Student: What is the target, and where does the binder sit?

Tutor: It is an S1 motif domain-containing protein from Streptomyces. The starting site is a largely hydrophobic helical face and a nearby loop. All structures and outcomes here are predictions, with no binding measurements behind them.

Student: The target sequence, possibly one domain of the protein, is: MPNSSYLCARGLLPGLTERWFETADGGQVLRQVTRAPTGAVSSAWARREADLMRERFGSFGVALYEAVYGAPAEPPGTPGPAGASGTPSATLSAEEFEDAWWRGRIGRHFTPYDSGPVPQGTRLTGTVDALPWGPGVTGLTVDLGLPVGGFVDMGALPGDPDLWPAVGARGDFEVITLRIDCEGGAHAQIRLRPAAD

The starting design, a 77-residue minibinder, is: GLPPGWVELDSPESLLKAAFAIIRILIREYIASGGSPEWKERIRRLADAIRAYVDEVGDEYNPYLKILDDLMDKYIN

Predicted starting complex, target first:
Amino acid sequence: MPNSSYLCARGLLPGLTERWFETADGGQVLRQVTRAPTGAVSSAWARREADLMRERFGSFGVALYEAVYGAPAEPPGTPGPAGASGTPSATLSAEEFEDAWWRGRIGRHFTPYDSGPVPQGTRLTGTVDALPWGPGVTGLTVDLGLPVGGFVDMGALPGDPDLWPAVGARGDFEVITLRIDCEGGAHAQIRLRPAAD
Amino acid sequence: GLPPGWVELDSPESLLKAAFAIIRILIREYIASGGSPEWKERIRRLADAIRAYVDEVGDEYNPYLKILDDLMDKYIN
């Protein structure tokens, strides 16, 4: 596992209160997330991806990428007492950063130029989480081990309710699409179908 | 490597089409935010980049500048 540090700096922009950074040894920013206190994420920028866009498409490619994922900012100083600049910094867990990263990436899914982290056709293993309306009605939810859950619509399940999988059943699924609830942006859902053999 | 959709962008026309798909999404976010200065600035930066790119790649792409001006006038300016 690479040596990475995760830092938080409070932003000065209205509505964007924190910038979260993944830094390499030596302080180079590898990834950045911008996060509101509500958990909404407005940027999810990665140096490697910006560098690939620059290499392939020049400055226009970087402009396209940064329009989608946000532009980088300078990270805060070393964690500890308030730094010389007066902007405090704090250490984040890798888990906290990865959760925000995934939410920011899923929330910025743009087709046809970026299918996001779970493009159509991705195979995922999951466990049936709930049948909220019972077998044969509407669909079922799937725990994917990701920050967002899955859903299988009844149209992708057997017509006979007795053939629906039970809560706790493990299965292989294929991503159909990603749905983001426009209201608040906090409810993303991966639409799935059972995987064919 | 690049995400699959970005890899397929292999011409000035495909890059401009992607830019316009993106700027329309950014305008939607701007409206949904109630006029956030952050979203407006991202839109203006991309618009400037589109103008610069059309200047670089040549006059046959000038019709994209009118489409851009119309979008900016309707929603931003």

How does trial 1 fare, with L2I, P3T and Y53G in the binder?

Tutor: It ranks far worse, with no reliable placement on the target. In the starting design, binder Leu2 rests against target Leu52, Met53 and Arg56, Pro3 grazes target Asp114, and Tyr53 meets target Phe60. Glycine removes that aromatic contact and may loosen the second helix, though the three changes cannot be separated.

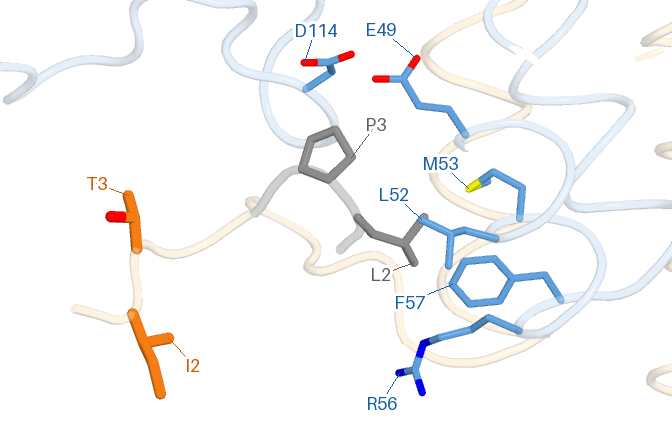
L2I and P3T on the earlier pose near target Leu52, Met53 and Asp114, with old side chains gray, new ones orange and target residues blue. Only one of the repeated predictions is pictured each time, with dashes for its possible hydrogen bonds; the text follows the consensus of the predictions, so the two can differ.

Student: What about A21L, E29A and A49G in trial 2?

Tutor: The ranking is about level, so the starting design stays. The pose shifts, and Leu21 in the first helix reaches target Leu146, Val148 and Ile190. Meanwhile, Ala29 gives up a salt bridge to target Arg108, and Gly49 only brushes target Phe60. Gains and losses may cancel.

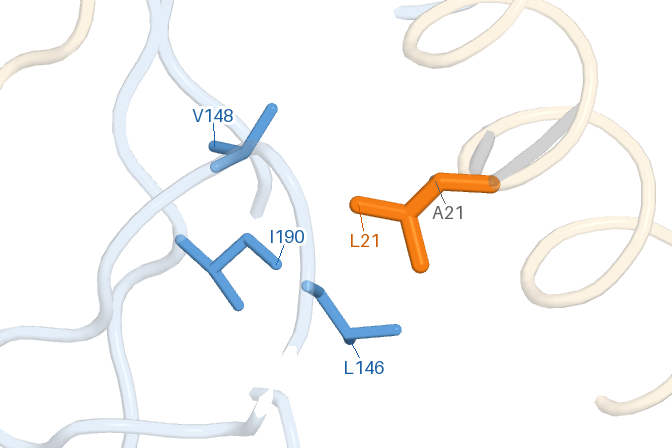
A21L with target Leu146, Val148 and Ile190, the old binder overlaid on the new pose.

Student: Trial 3 makes A19E, I25M and A49S.

Tutor: That is a large predicted loss, with no dependable pose. Binder Ala19 and Ala49 both lay against target Phe60, and Ile25 against target Phe110. Crowding Phe60 with polar groups, one charged, is a plausible cause.

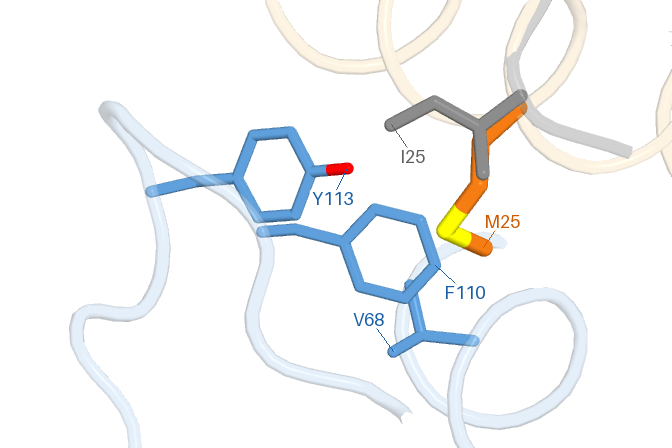
I25M on the earlier pose, near target Val68, Phe110 and Tyr113.

Student: And G5F, W6D and L15Q in trial 4?

Tutor: This is expected to be a much weaker binder, and its position is uncertain. In the binder's opening loop, Gly5 skimmed target Tyr113, while Trp6 lay against target Met53 and Leu64 and hydrogen-bonded to Tyr113 and Asp114. Binder Leu15 covered target Phe57 and Phe60. Making both hydrophobic anchors polar probably costs too much.

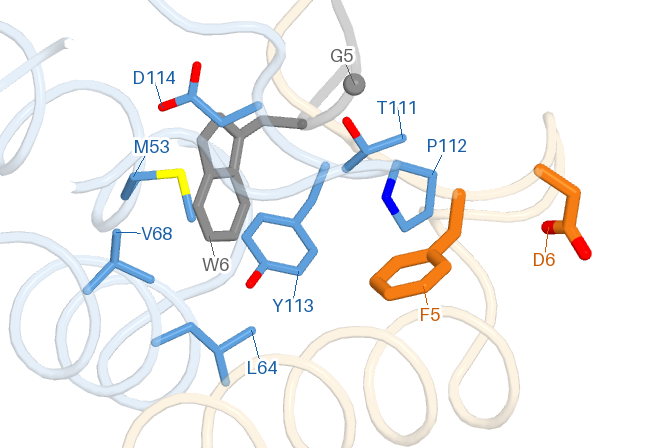
W6D and G5F on the earlier pose, near target Met53, Leu64, Tyr113 and Asp114.

Student: What do G1E, L2I and Y53A do in trial 5?

Tutor: They rank far worse. Ala53 still touches target Phe60, but the pose shifts. Glu1 and Ile2 leave the neighborhood of target Leu52 for target Asp153 and Arg179, respectively. Even new backbone hydrogen bonding between binder Val7 and target Ile180 apparently does not compensate.

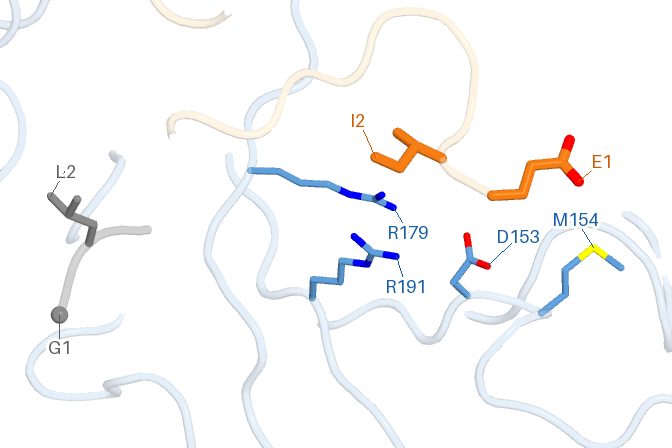
L2I and G1E near target Asp153 and Arg179, the old binder overlaid on the new pose.

Student: Trial 6 has A18P, A21S and L46G.

Tutor: The predicted loss is large, and no clear pose emerges. Binder Leu46 covered target Ala67, whereas Ala18 and Ala21 made little or no contact. Proline and glycine both tend to destabilize helices, so the fold itself may suffer.

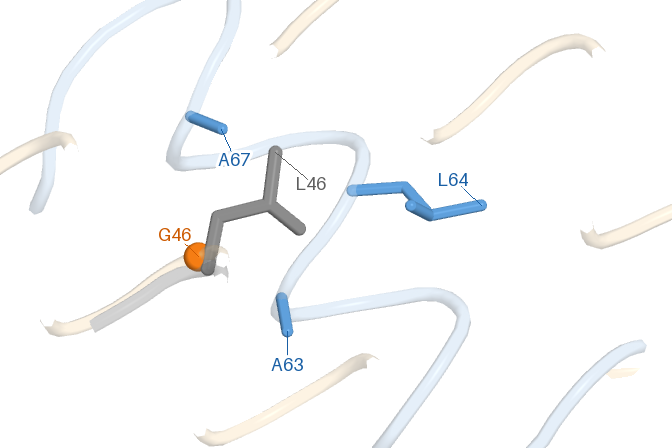
L46G on the earlier pose, near target Ala63, Leu64 and Ala67.

Student: How about L15M, I22F and E29R in trial 7?

Tutor: They leave the ranking essentially unchanged and are not kept. Met15 adds target Leu64 to its contacts, Phe22 adds target Phe110 and Tyr113, and Arg29 trades the salt bridge for contact with Phe110. More contact does not automatically mean a better design.

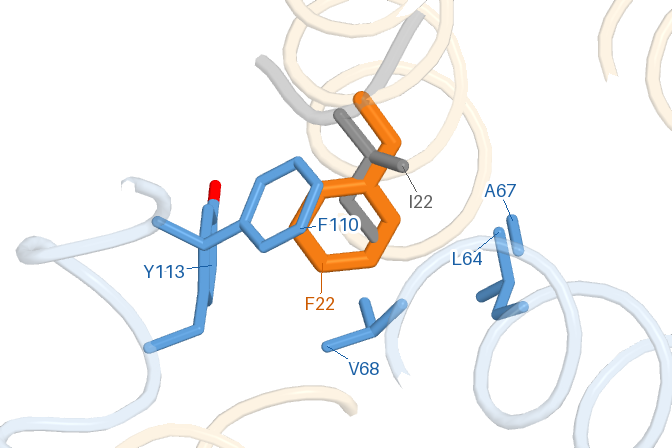
I22F with target Leu64, Val68, Phe110 and Tyr113.

Student: Trial 8 combines L15Q, R28L and A47K.

Tutor: It ranks better and becomes the best design so far. Binder Arg28 had no stable contact, but in a shifted pose Leu28 nestles among target Pro117, Leu146, Pro147, Val148 and Leu178. Binder Ala21 gains target Ala186 and His187, and Arg24 hydrogen-bonds to the backbone of target Pro147. Gln15 keeps Phe60 but loses Phe57, and position 47 stays off the interface. Leucine suits that nonpolar patch and is the likeliest contributor, although no variant isolates it.

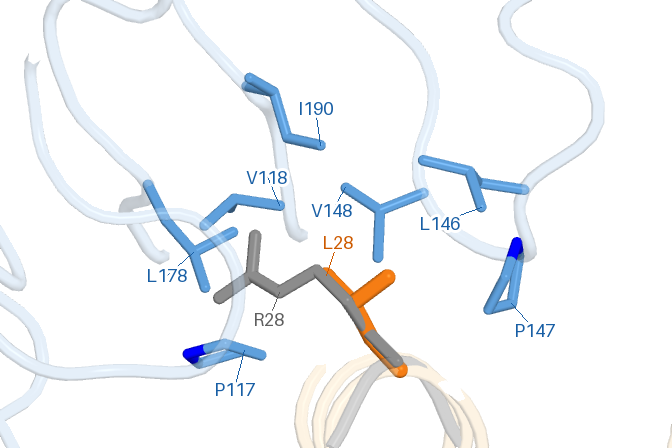
R28L with target Pro117, Leu146, Pro147, Val148 and Leu178, the old binder overlaid on the new pose.

Student: With those carried forward, what do A19Y, E29V and L46F do in trial 9?

Tutor: They give a large predicted loss and no trustworthy pose. Binder Ala19 faced target Phe60, Leu46 faced target Ala67, and Glu29 had moved to target Pro117. Two new rings may not fit against the target helix.

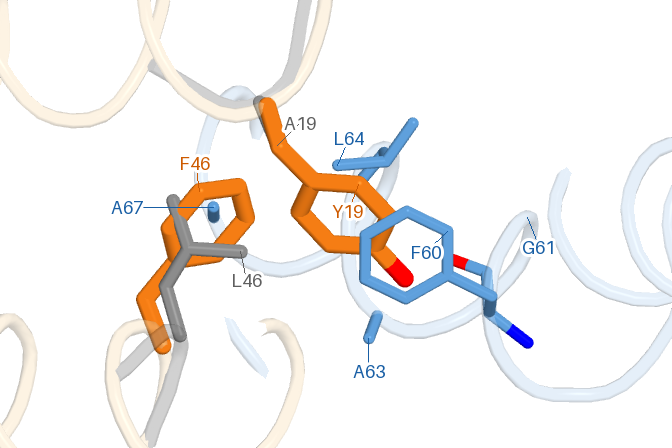
L46F and A19Y on the earlier pose, near target Phe60, Leu64 and Ala67.

Student: And L2Q, G5Q and Y53W in trial 10?

Tutor: The variant ranks worse. Trp53 keeps the contact with target Phe60, but Gln2 abandons target Met53, and Gln5 loses glycine's light contact with target Phe110 and Cys182. Polar glutamines may suit these nonpolar neighbors poorly.

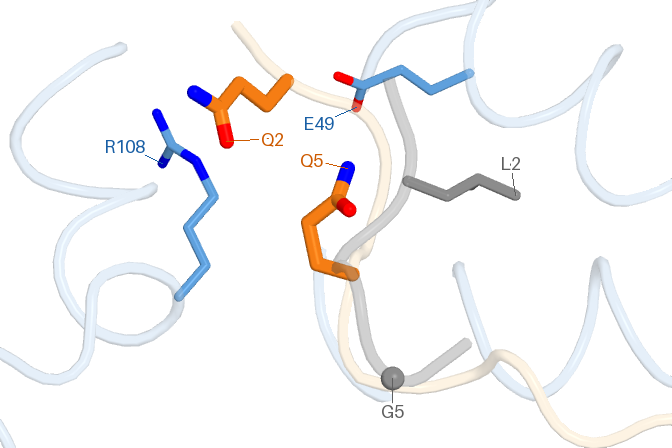
L2Q and G5Q with target Glu49 and Arg108, the old binder overlaid on the new pose.

Student: Trial 11 makes R24Q, E38K and L46I.

Tutor: Expect a much weaker binder. Gln24 still touches target Pro147 but loses the backbone hydrogen bond. Binder positions 38 and 42 both lose their bonds to target Ser42. Ile46 adds target Leu64, while binder Leu26 lets go of target Ala67. The missing hydrogen bonds may explain the drop.

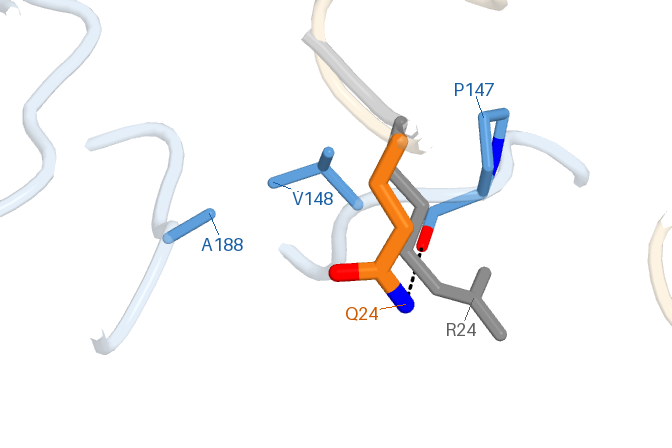
R24Q with target Pro147, Val148 and Ala188.

Student: What happens with A19N, I27R and E29F in trial 12?

Tutor: The design ranks far worse and has no settled placement. Binder Ile27 lay against target Pro147, and Glu29 against Pro117. All three variants replacing Ala19 fare badly, suggesting little room beside target Phe60, though each carries other changes.

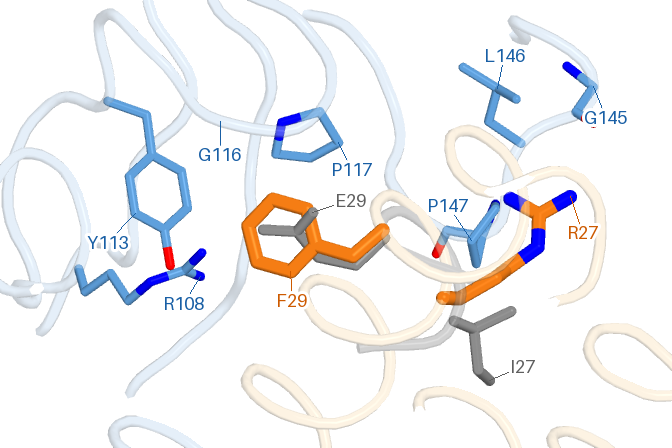
E29F and I27R on the earlier pose, near target Pro117, Leu146 and Pro147.

Student: Trial 13 has I25V, I27T and E38R.

Tutor: There is no clear predicted gain or loss, so the best design so far stands. Val25 keeps target Ile180 and exchanges Ala188 for Leu178, Thr27 keeps target Pro147, and Arg38 hydrogen-bonds to target Thr17 instead of Ser42. Each finds a comparable role.

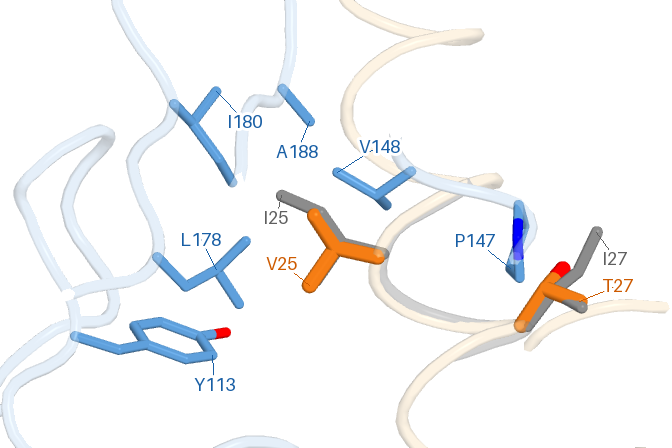
I25V and I27T with target Pro147, Leu178, Ile180 and Ala188.

Student: What about P3L, G5F and W6D in trial 14?

Tutor: These bring a predicted gain and are carried forward. Asp6 gives up tryptophan's contacts with target Met53 and Leu64, but Leu3, where proline only skimmed target Tyr69, now covers Met53. Phe5 lies against target Ile180 and Cys182, binder Leu2 gains target Glu49 and Leu52, and Pro4 gains target Val68.

Student: Why does that differ from trial 4, which also has G5F and W6D?

Tutor: Context, probably. Here Leu28 and Leu3 offer other hydrophobic anchors, and Trp6 had already lost its hydrogen bonds to the target in the shifted pose.

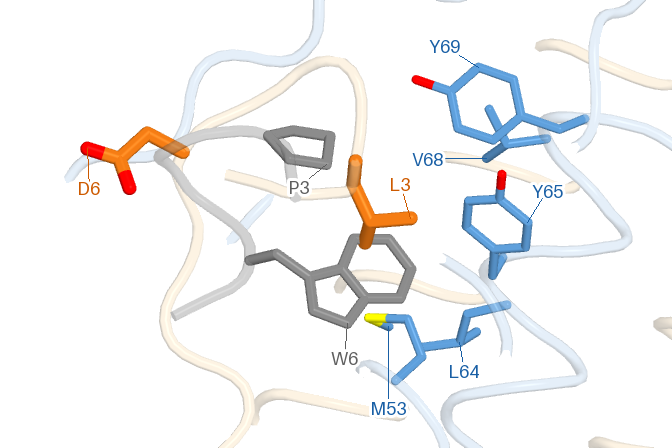
W6D and P3L near target Met53, Leu64 and Tyr69, the old binder overlaid on the new pose.

Student: Trial 15 makes A21L, L28W and E29L.

Tutor: It ranks about the same and is set aside. Leu29 adds target His109 and Phe110, but Leu21 loses target His187. Trp28 reaches target Ile190 while losing Pro147, Val148 and Leu178, and binder Ile25 loses Leu178 and Ile180. The extra bulk seems only to redistribute contact.

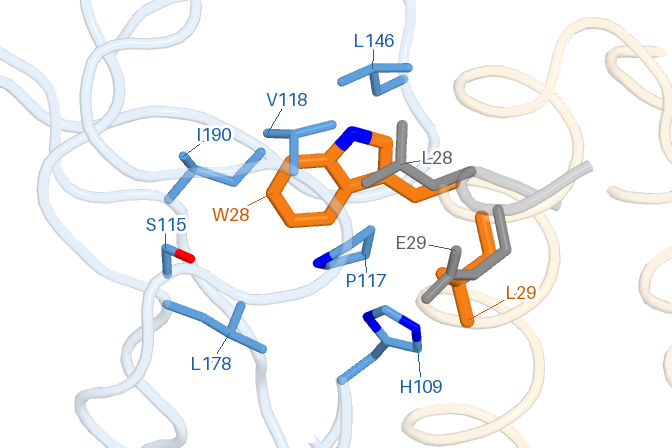
L28W and E29L with target His109, Pro117, Leu146 and Ile190.

Student: And L3G, P4T and R42Y in trial 16?

Tutor: The result is a large predicted loss, without a credible pose. Binder Leu3 covered target Met53, and Pro4 met target Val68, Tyr69 and Phe110. Binder Arg42 hydrogen-bonded to the backbone of target Ala67 and Val68, which tyrosine is unlikely to reproduce. Any of these losses could matter.

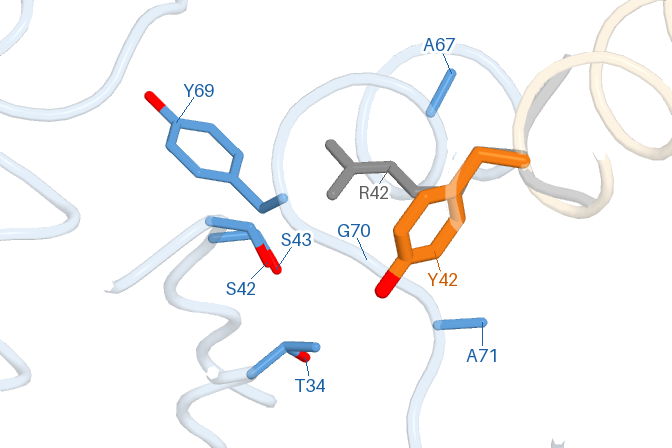
R42Y on the earlier pose, near target Ser42, Ala67 and Tyr69.

Student: Which design is best overall?

Tutor: The one from trial 14, carrying P3L, G5F, W6D, L15Q, R28L and A47K. It ranks far better than the start, and its interface is predicted with confidence.

Its sequence is: GLLPFDVELDSPESQLKAAFAIIRILILEYIASGGSPEWKERIRRLKDAIRAYVDEVGDEYNPYLKILDDLMDKYIN

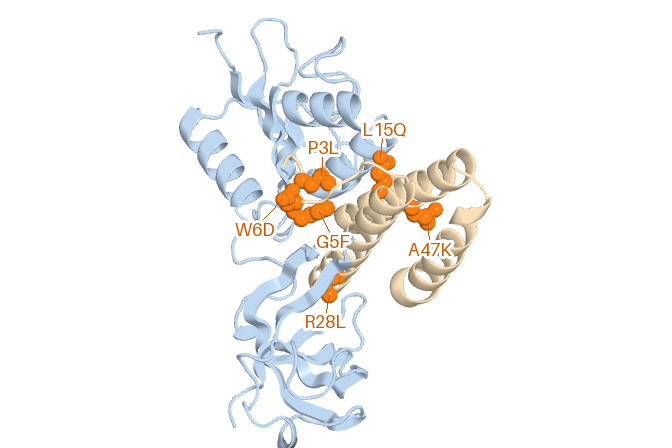
The final complex, with the target pale blue, the binder pale orange and changed side chains as orange spheres.

Student: So what does this target want from a binder?

Tutor: The predictions favor covering two hydrophobic surfaces, though grouped changes leave individual credit uncertain. On the target's helical face, they favor binder Leu2 and Leu3 at Met53, Pro4 at Val68, small Ala19 and aromatic Tyr53 at Phe60, and Leu46 at Ala67. On the surface around target Pro147, Leu178 and Ile180, they favor nonpolar side chains at binder positions 5, 21, 25 and 28, with no evident benefit from enlarging Ala21 or Leu28. Binder Arg24 and Arg42 supply hydrogen bonds to the target backbone. The predictions argue against losing those bonds, putting anything larger at binder position 19, or removing a hydrophobic anchor without a replacement, and they suggest caution with proline or glycine inside the helices.